# Refining a nanobody against a Burkholderia acyl carrier protein

The target is an acyl carrier protein family member from an unclassified Burkholderia, possibly a single domain of the protein.

Target sequence: MENGIAEKNAFVAKVIGILEHIMAHKELDIHIEPDTPLFDSRILDSVTFVEFITALEVELDVSVPDQKMSTQFFATPAHIGEHFGN

The binder is a 115-residue nanobody (VHH).

Starting sequence: EVQLVESGGGLVQTGDSLRLSCAASGSSFRIALMAWFRQAPGKQRELVARVTFLGGTKYADFAKVRFTISRDTAKQTVYLQMSSLRPEDTAVYYCAVFYEMDFYWGQGTQVTVSS

Folding the sequences together gives this model.
Amino acid sequence: MENGIAEKNAFVAKVIGILEHIMAHKELDIHIEPDTPLFDSRILDSVTFVEFITALEVELDVSVPDQKMSTQFFATPAHIGEHFGN
Amino acid sequence: EVQLVESGGGLVQTGDSLRLSCAASGSSFRIALMAWFRQAPGKQRELVARVTFLGGTKYADFAKVRFTISRDTAKQTVYLQMSSLRPEDTAVYYCAVFYEMDFYWGQGTQVTVSS
């Protein structure tokens, strides 16, 4: 239980790091928290979403099937942790 | 709104090579991802390979060594180079694009590999 929570929090922190790296590459200084709404805030659009998924799969060894490439699974970093953490 | 036209399928023998092409029309140059999927009779559709707007690629395990995906953004065309083909590669191959947060699919092209 507690070990799984710590791993999920570490996963979410890595997710945020990837997002911040993508945004810094676009010269945007954006603070991202676990509850930041990624699409409403324009952090993700279809192009940056695909860039993010590619990085997520490579850096965190996650598999994202085509059926899960939608806003409902990627609404916030916390949601990403819930669906793809561990 | 996005139209996909696959070509290049056919009947080949084990060990042969084949190149699939898929041209997208009716879209802007902002197609985020282009991909190839396949579906063999009685099986679920499965990813073969995908390539992003910036050139990042992903391959299914069975494809990593024998297949190469590429895209020509100016022509809005994605290619799948298949080599060392085996009978288990027999399937309908579908072109797909991810555009404006949704997937669009081609009609498919049959690839048949005889032993």
């Amino acid at each position: 239980m507690e070990n799984g929570i710590a791993e999920k929090n570490a996963f979410v922190a890595k997710v945020i790091g990837i997002l911040e790296h993508i945004m810094a590459h676009k010269e945007l200084d954006i603070h991202i928290e676990p509850d930041t709404p990624l699409f409403d805030s324009r952090i993700l659009d279809s192009v940056t979403f695909v860039e993010f998924i590619t990085a997520l799969e490579v850096e965190l060894d996650v598999s994202v099937p085509d059926q899960k490439m939608s806003t409902q699974f990627f609404a916030t970093p916390a949601h990403i942790g819930e669906h793809f953490g561990n | 709104e996005v139209q996909l036209v696959e070509s290049g399928g056919g009947l080949v023998q084990t060990g042969d090579s084949l190149r699939l092409s898929c041209a997208a029309s009716g879209s802007s140059f902002r197609i985020a991802l282009m991909a190839w999927f396949r579906q063999a009779p009685g099986k679920q559709r499965e990813l073969v390979a995908r390539v992003t707007f910036l050139g990042g690629t992903k391959y299914a395990d069975f494809a990593k060594v024998r297949f190469t995906i590429s895209r020509d953004t100016a022509k809005q065309t994605v290619y799948l180079q298949m080599s060392s083909l085996r009978p288990e590669d027999t399937a309908v191959y579908y072109c797909a694009v991810f555009y404006e947060m949704d997937f669009y699919w081609g009609q498919g092209t049959q690839v048949t590999v005889s032993s």

The site is a largely helical surface with a hydrophobic patch formed by target F39, V47, F49, V50 and M69, bordered by polar S46, S70, E51, E57 and D66. The nanobody's CDR1 lies against target S46, V47 and V50, while CDR2 reaches V50, E51 and E57. CDR3 covers much of the patch, and framework F37 rests on target D66.

All structures and effects here come from comparing computed models, and none is measured. Residues are numbered sequentially along each chain, without an antibody numbering scheme. Replacements are always in the nanobody, and each design is compared with the parent sequence, the best one so far.

## Design 1: T52L + K58R + M101Y

T52L + K58R + M101Y is predicted to bind far worse than the starting sequence, which remains the parent. In the parent, CDR2's T52 touches target V50 and K58 forms a salt bridge with target E57, while CDR3's M101 nestles among target F39, S46, F49 and S70. The variant has no reliable placement. A rigid tyrosine may fit poorly where methionine can bend, but any of the replacements could be responsible.

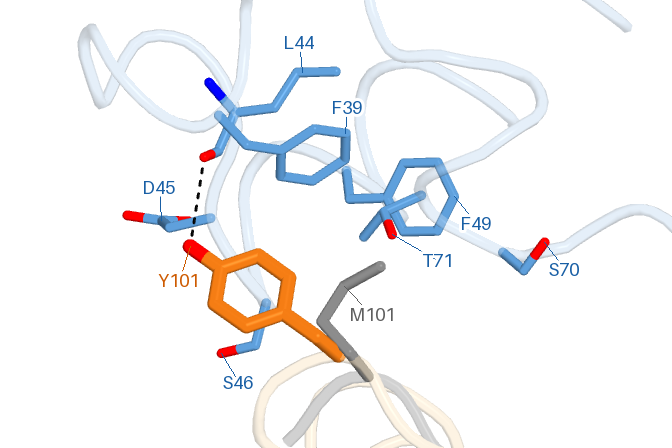
M101Y near target F39, S46, F49 and S70, with the old side chain gray, the new one orange and target residues blue. These views use one predicted model apiece and draw its polar contacts as dashes; the text follows the consensus of the predictions, so the two can differ.

## Design 2: F103W

F103W outperforms the parent in silico and is carried forward. This CDR3 position lies against target D66 and M69. Tryptophan keeps both contacts and adds a hydrogen bond to the backbone of D66. Its ring NH, which phenylalanine lacks, probably explains the gain.

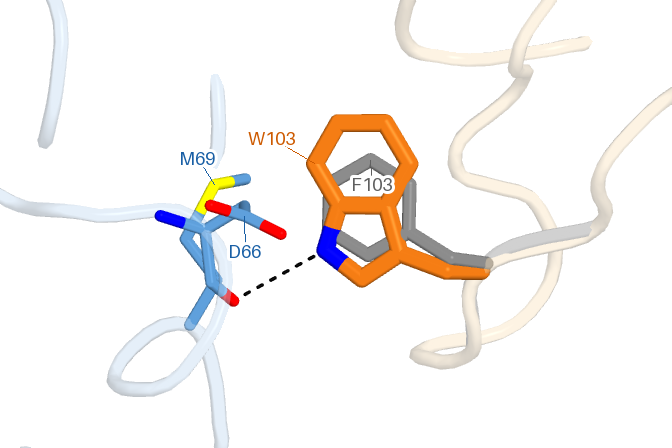
F103W beside target D66 and M69.

## Design 3: L33M + R50W + F98Y

With L33M + R50W + F98Y, predicted binding is weaker, and the parent stays. The nanobody adopts a different pose. In CDR1, position 33 moves from target V50 to T54. In CDR2, W50 gives up arginine's salt bridge with target E57 to lie on V50, I53 and T54. In CDR3, Y98 leaves target F49, V50 and M69 for T54, V58 and a hydrogen bond to E59. The new contacts apparently do not repay the loss of the original arrangement.

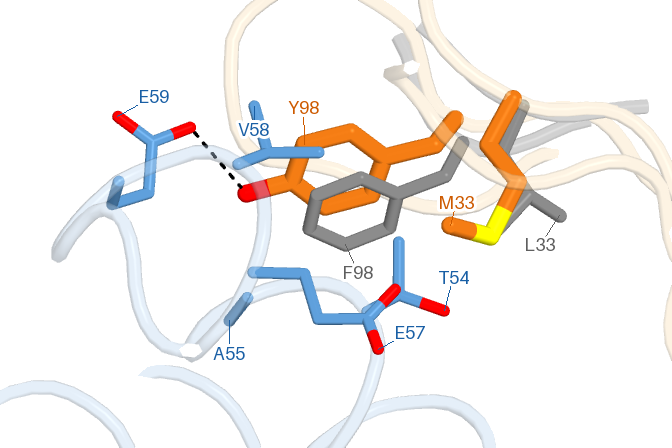
F98Y and L33M near target T54, V58 and E59, with the old binder laid onto the new pose.

## Design 4: L33I

L33I comes out behind in the prediction and is dropped. Isoleucine keeps leucine's contact with target V50 and adds M69, but its neighbours shift. Binder A32 loses target V47 and V50, which binder F53 picks up, and K58 trades its salt bridge with target E57 for a hydrogen bond to S63. Branching closer to the backbone may disturb how CDR1 sits.

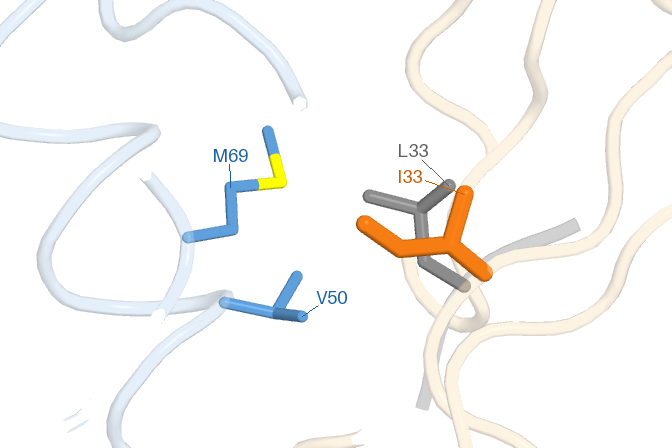
L33I beside target V50 and M69.

## Design 5: S28T + R30T + L54A

S28T + R30T + L54A is predicted to bind better and becomes the parent. In CDR1, position 28 has no lasting target contact before or after, while T30 settles against target V47, which arginine only grazed. In CDR2, A54 gives up leucine's contact with target E51. Threonine's methyl group may suit the valine, and leucine may have offered little beside a charged glutamate, but the contributions cannot be separated.

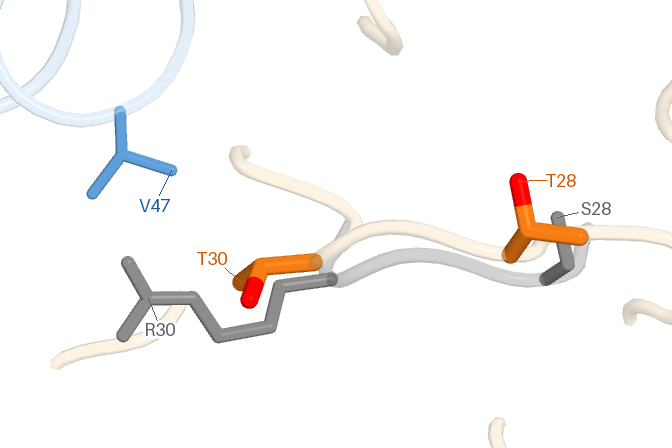
R30T and S28T, shown with target V47.

## Design 6: K58H + E100L + M101D

K58H + E100L + M101D underperforms badly in silico and is set aside. In the parent, K58 pairs with target E57, the backbone of CDR3's E100 hydrogen-bonds to target S46, and M101 lies against target F39 and F49. No dependable complex emerges for the variant. Losing the lysine's charge and putting aspartate among aromatic rings are both plausible costs.

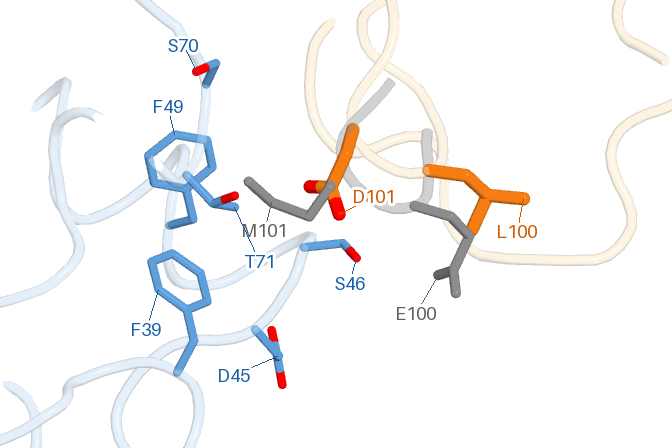
M101D and E100L near target F39, S46, F49 and S70.

## Design 7: F98M

Predicted binding is much weaker with F98M, so phenylalanine stays. Methionine still reaches target F49 and M69 but loses V50. Binder R50 gains a contact with target M69, while T30 and A32 lose target V47 and S46, respectively. Hydrophobicity alone seems insufficient here: the broad, flat ring probably fills the space better.

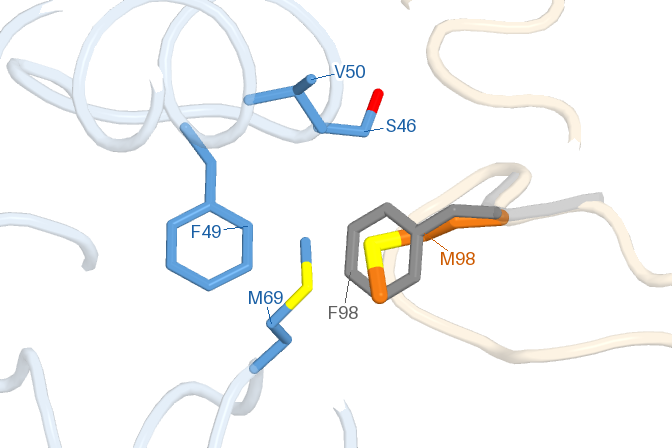
F98M among target S46, F49, V50 and M69.

## Design 8: Y99I

Y99I performs about the same in silico, and the parent is kept. This CDR3 tyrosine only brushes target S46, and isoleucine makes no consistent contact, so the side chain appears to contribute little to the interface.

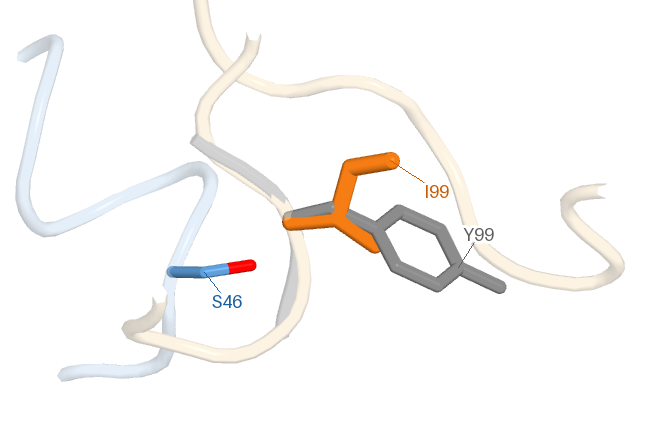
Y99I near target S46.

## Design 9: L33N

L33N falls far behind in the prediction and is not kept. Asparagine still touches target V50 and adds hydrogen bonds to the backbone of S46 and V47. Binder F98 and the backbone of M101 also gain contacts with target S46. However, binder T30 loses target V47, and A32 loses S46 and V50. As with isoleucine, the surrounding CDR1 packing suffers, and the new hydrogen bonds seem unable to compensate.

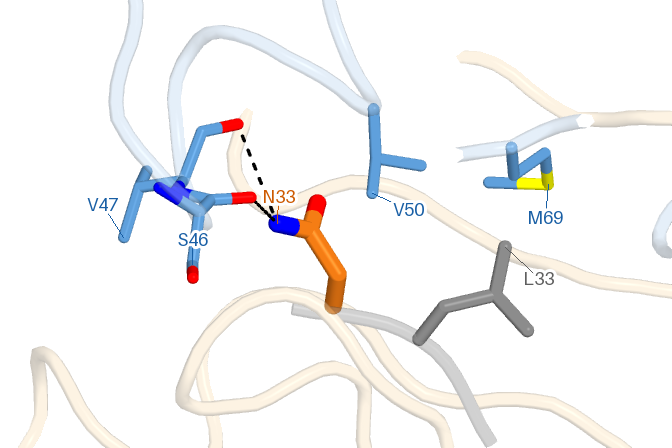
L33N beside target S46, V47, V50 and M69.

## Design 10: L33F + F98Q + E100S

L33F + F98Q + E100S is predicted to bind far worse, leaving the parent unchanged. The model cannot settle on a pose, so the new contacts are unknown. The replacements enlarge the residue on target V50, put a polar amide where a ring met target F49, V50 and M69, and shorten the residue whose backbone bonds to target S46. Given F98M, losing the ring is a likely contributor.

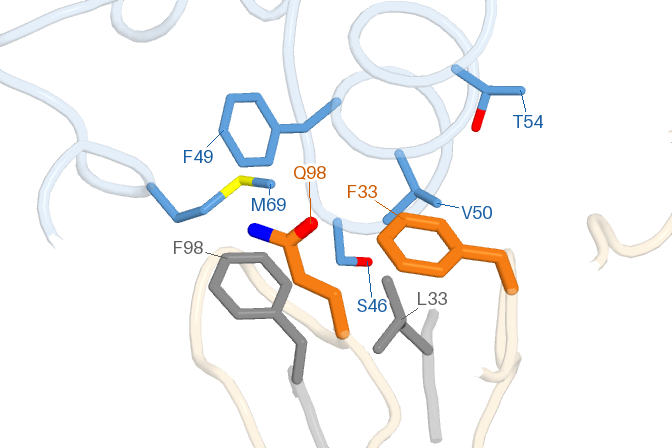
F98Q and L33F near target S46, F49, V50 and M69.

## Design 11: L33F + F98I + W103L

L33F + F98I + W103L also underperforms by a wide margin in silico and is discarded. No convincing pose is found. All the new side chains are hydrophobic, but their shapes differ from those that covered target F49, V50 and M69. Leucine also lacks the NH with which W103 can bond to the backbone of target D66.

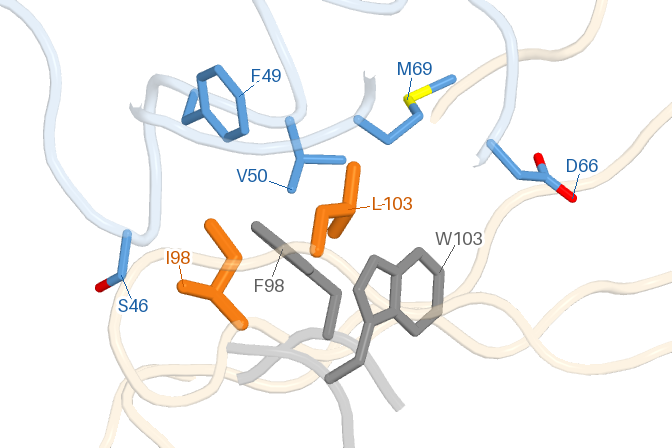
F98I and W103L near target F49, V50, D66 and M69.

## Design 12: F98E

F98E makes predicted binding far weaker and is not adopted. The variant cannot be placed with confidence. Keeping the parent's pose would mean burying a negative charge against target F49, V50 and M69, which is probably costly.

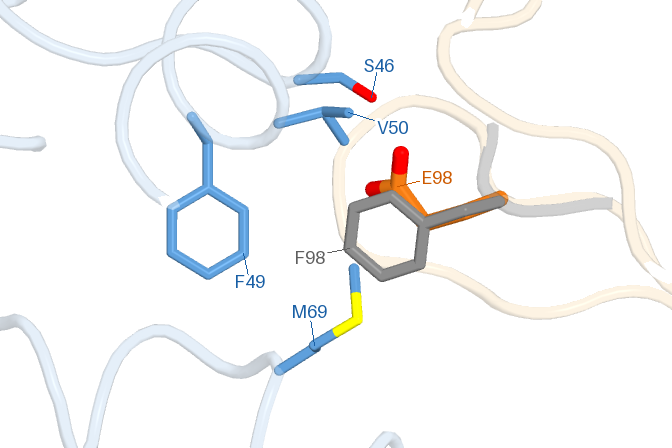
F98E near target F49, V50 and M69, with the variant laid onto the earlier design's pose.

## Design 13: F98N

F98N comes out far behind in the prediction, and the parent stands. Again the pose is uncertain. Asparagine is neutral, so charge alone cannot account for this position's sensitivity. A small polar side chain presumably covers target F49, V50 and M69 poorly.

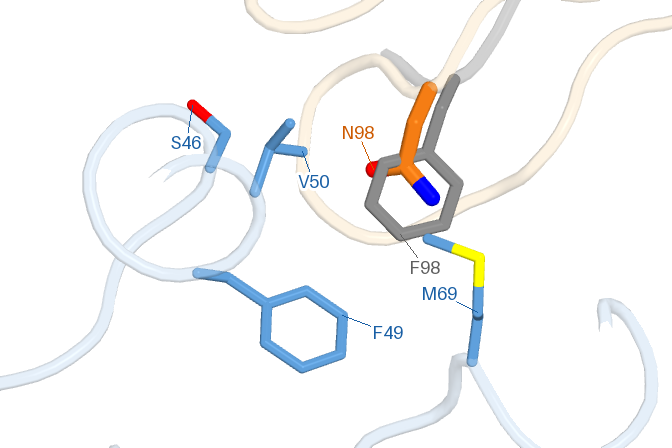
F98N near target F49, V50 and M69.

## Design 14: L33Y + F98L + E100Y

L33Y + F98L + E100Y is predicted to bind much worse and is dropped. It yields no trustworthy complex. Bulky rings replace the residues that met target V50 and S46, while the ring facing target F49 and M69 is removed. The outcome fits a need for F98 without isolating leucine's effect.

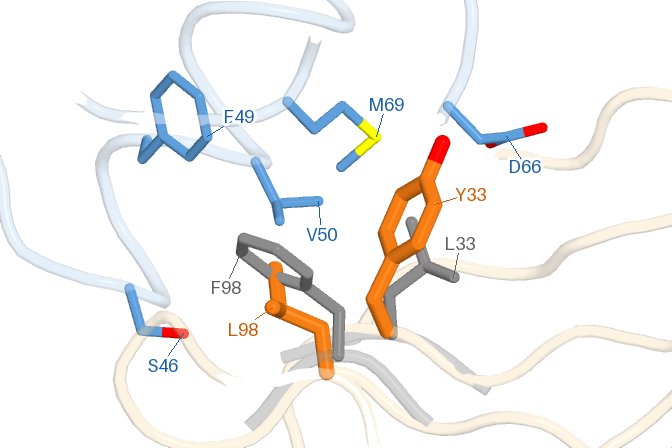
F98L and L33Y near target F49, V50 and M69, with the variant laid onto the earlier design's pose.

## Design 15: A32P + G56Y + E100G

A32P + G56Y + E100G comes out ahead in the prediction and becomes the parent. In CDR2, where glycine had no stable contact, Y56 lies across target T54, E57 and V58 and hydrogen-bonds to E57. P32 keeps alanine's contacts with target S46, V47 and V50 and may stiffen CDR1. G100 retains the backbone hydrogen bond to target S46, showing that this bond needs no glutamate side chain.

Nearby, binder F53 gains target V47 and V50, L33 moves from target V50 to M69, and T30 leaves target V47. Tyrosine's added surface is an appealing explanation, but the gain belongs to the combination.

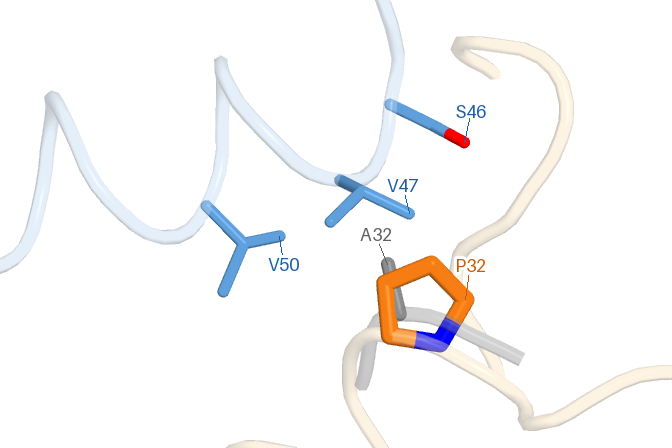
A32P against target S46, V47 and V50.

## Design 16: F29D + P32A + Y56I

F29D + P32A + Y56I underperforms the new parent in silico and is not retained. CDR1's position 29 stays clear of the target, and A32 touches the same residues as proline. I56 reaches only target T54, losing V58 and both the packing and the hydrogen bond with E57. Binder F53 leaves target V47, V50 and E51, although T30 regains V47 and L33 regains V50. The reduced CDR2 coverage may explain the decline, but an effect on CDR1's shape is also possible.

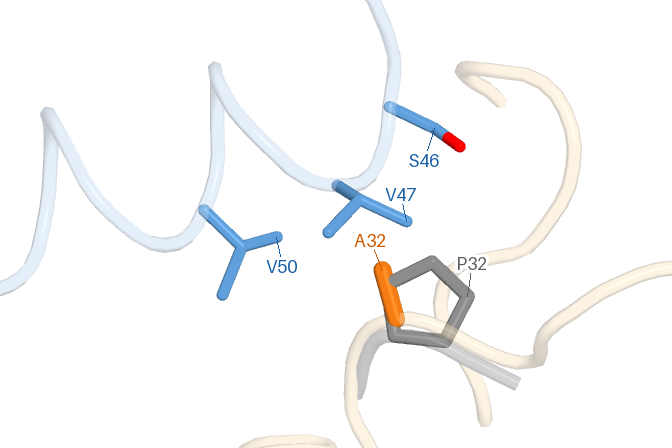
P32A against target S46, V47 and V50.

## Design 17: P32N

With P32N, predicted binding is far weaker, so proline stays. Asparagine keeps only target V50, losing S46 and V47. Binder F53 again loses target V47, V50 and E51, while K58 gains a hydrogen bond to the backbone of target V64. A compact nonpolar residue seems to suit this valine-rich spot better than an amide.

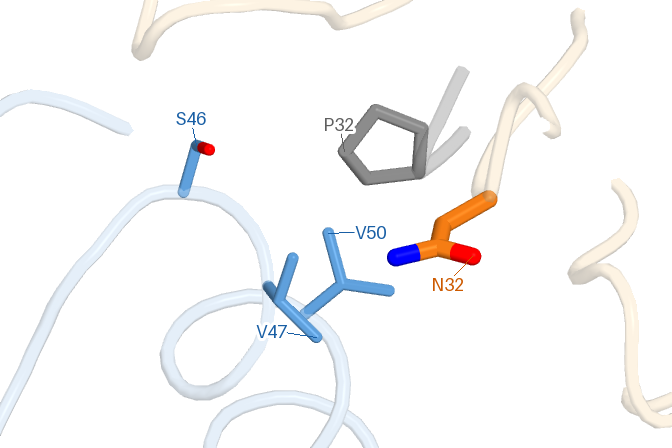
P32N near target S46, V47 and V50.

## The resulting nanobody

Design 15 is the best overall, carrying S28T + R30T + A32P + L54A + G56Y + E100G + F103W. It has a confidently modelled interface and is predicted to bind far better than the starting nanobody.

Final sequence: EVQLVESGGGLVQTGDSLRLSCAASGSTFTIPLMAWFRQAPGKQRELVARVTFAGYTKYADFAKVRFTISRDTAKQTVYLQMSSLRPEDTAVYYCAVFYGMDWYWGQGTQVTVSS

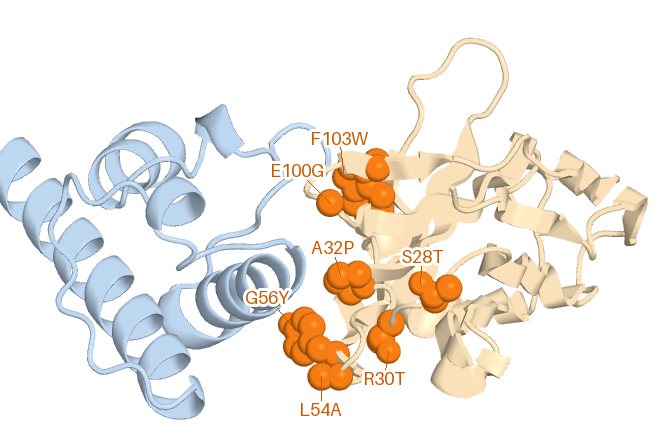
The final complex, with the target pale blue, the binder pale orange and side chains that differ from the start as orange spheres.

## What this target wants from a binder

The predictions favor closely fitted nonpolar side chains over the hydrophobic patch. The clearest preference is phenylalanine at binder position 98, against target F49, V50 and M69. Leucine is preferred at 33, and a compact nonpolar residue such as proline at 32, against target S46, V47 and V50. M101 covers target F39 and F49, although it is never replaced alone, and T52 and F53 add packing on target V50.

At the rim, the predictions favor aromatic residues that both pack and hydrogen-bond: tryptophan at 103 beside target D66 and M69 and, with support only from combined replacements, tyrosine at 56 beside target E57. K58 also stays in contact with target E57. Position 100 bonds to target S46 through its backbone, and position 99 tolerates isoleucine.

The models argue against polar or charged residues at 98 and asparagine at 32 or 33. Even the conservative F98M and L33I are disfavored, which suggests that shape matters here as well as hydrophobicity.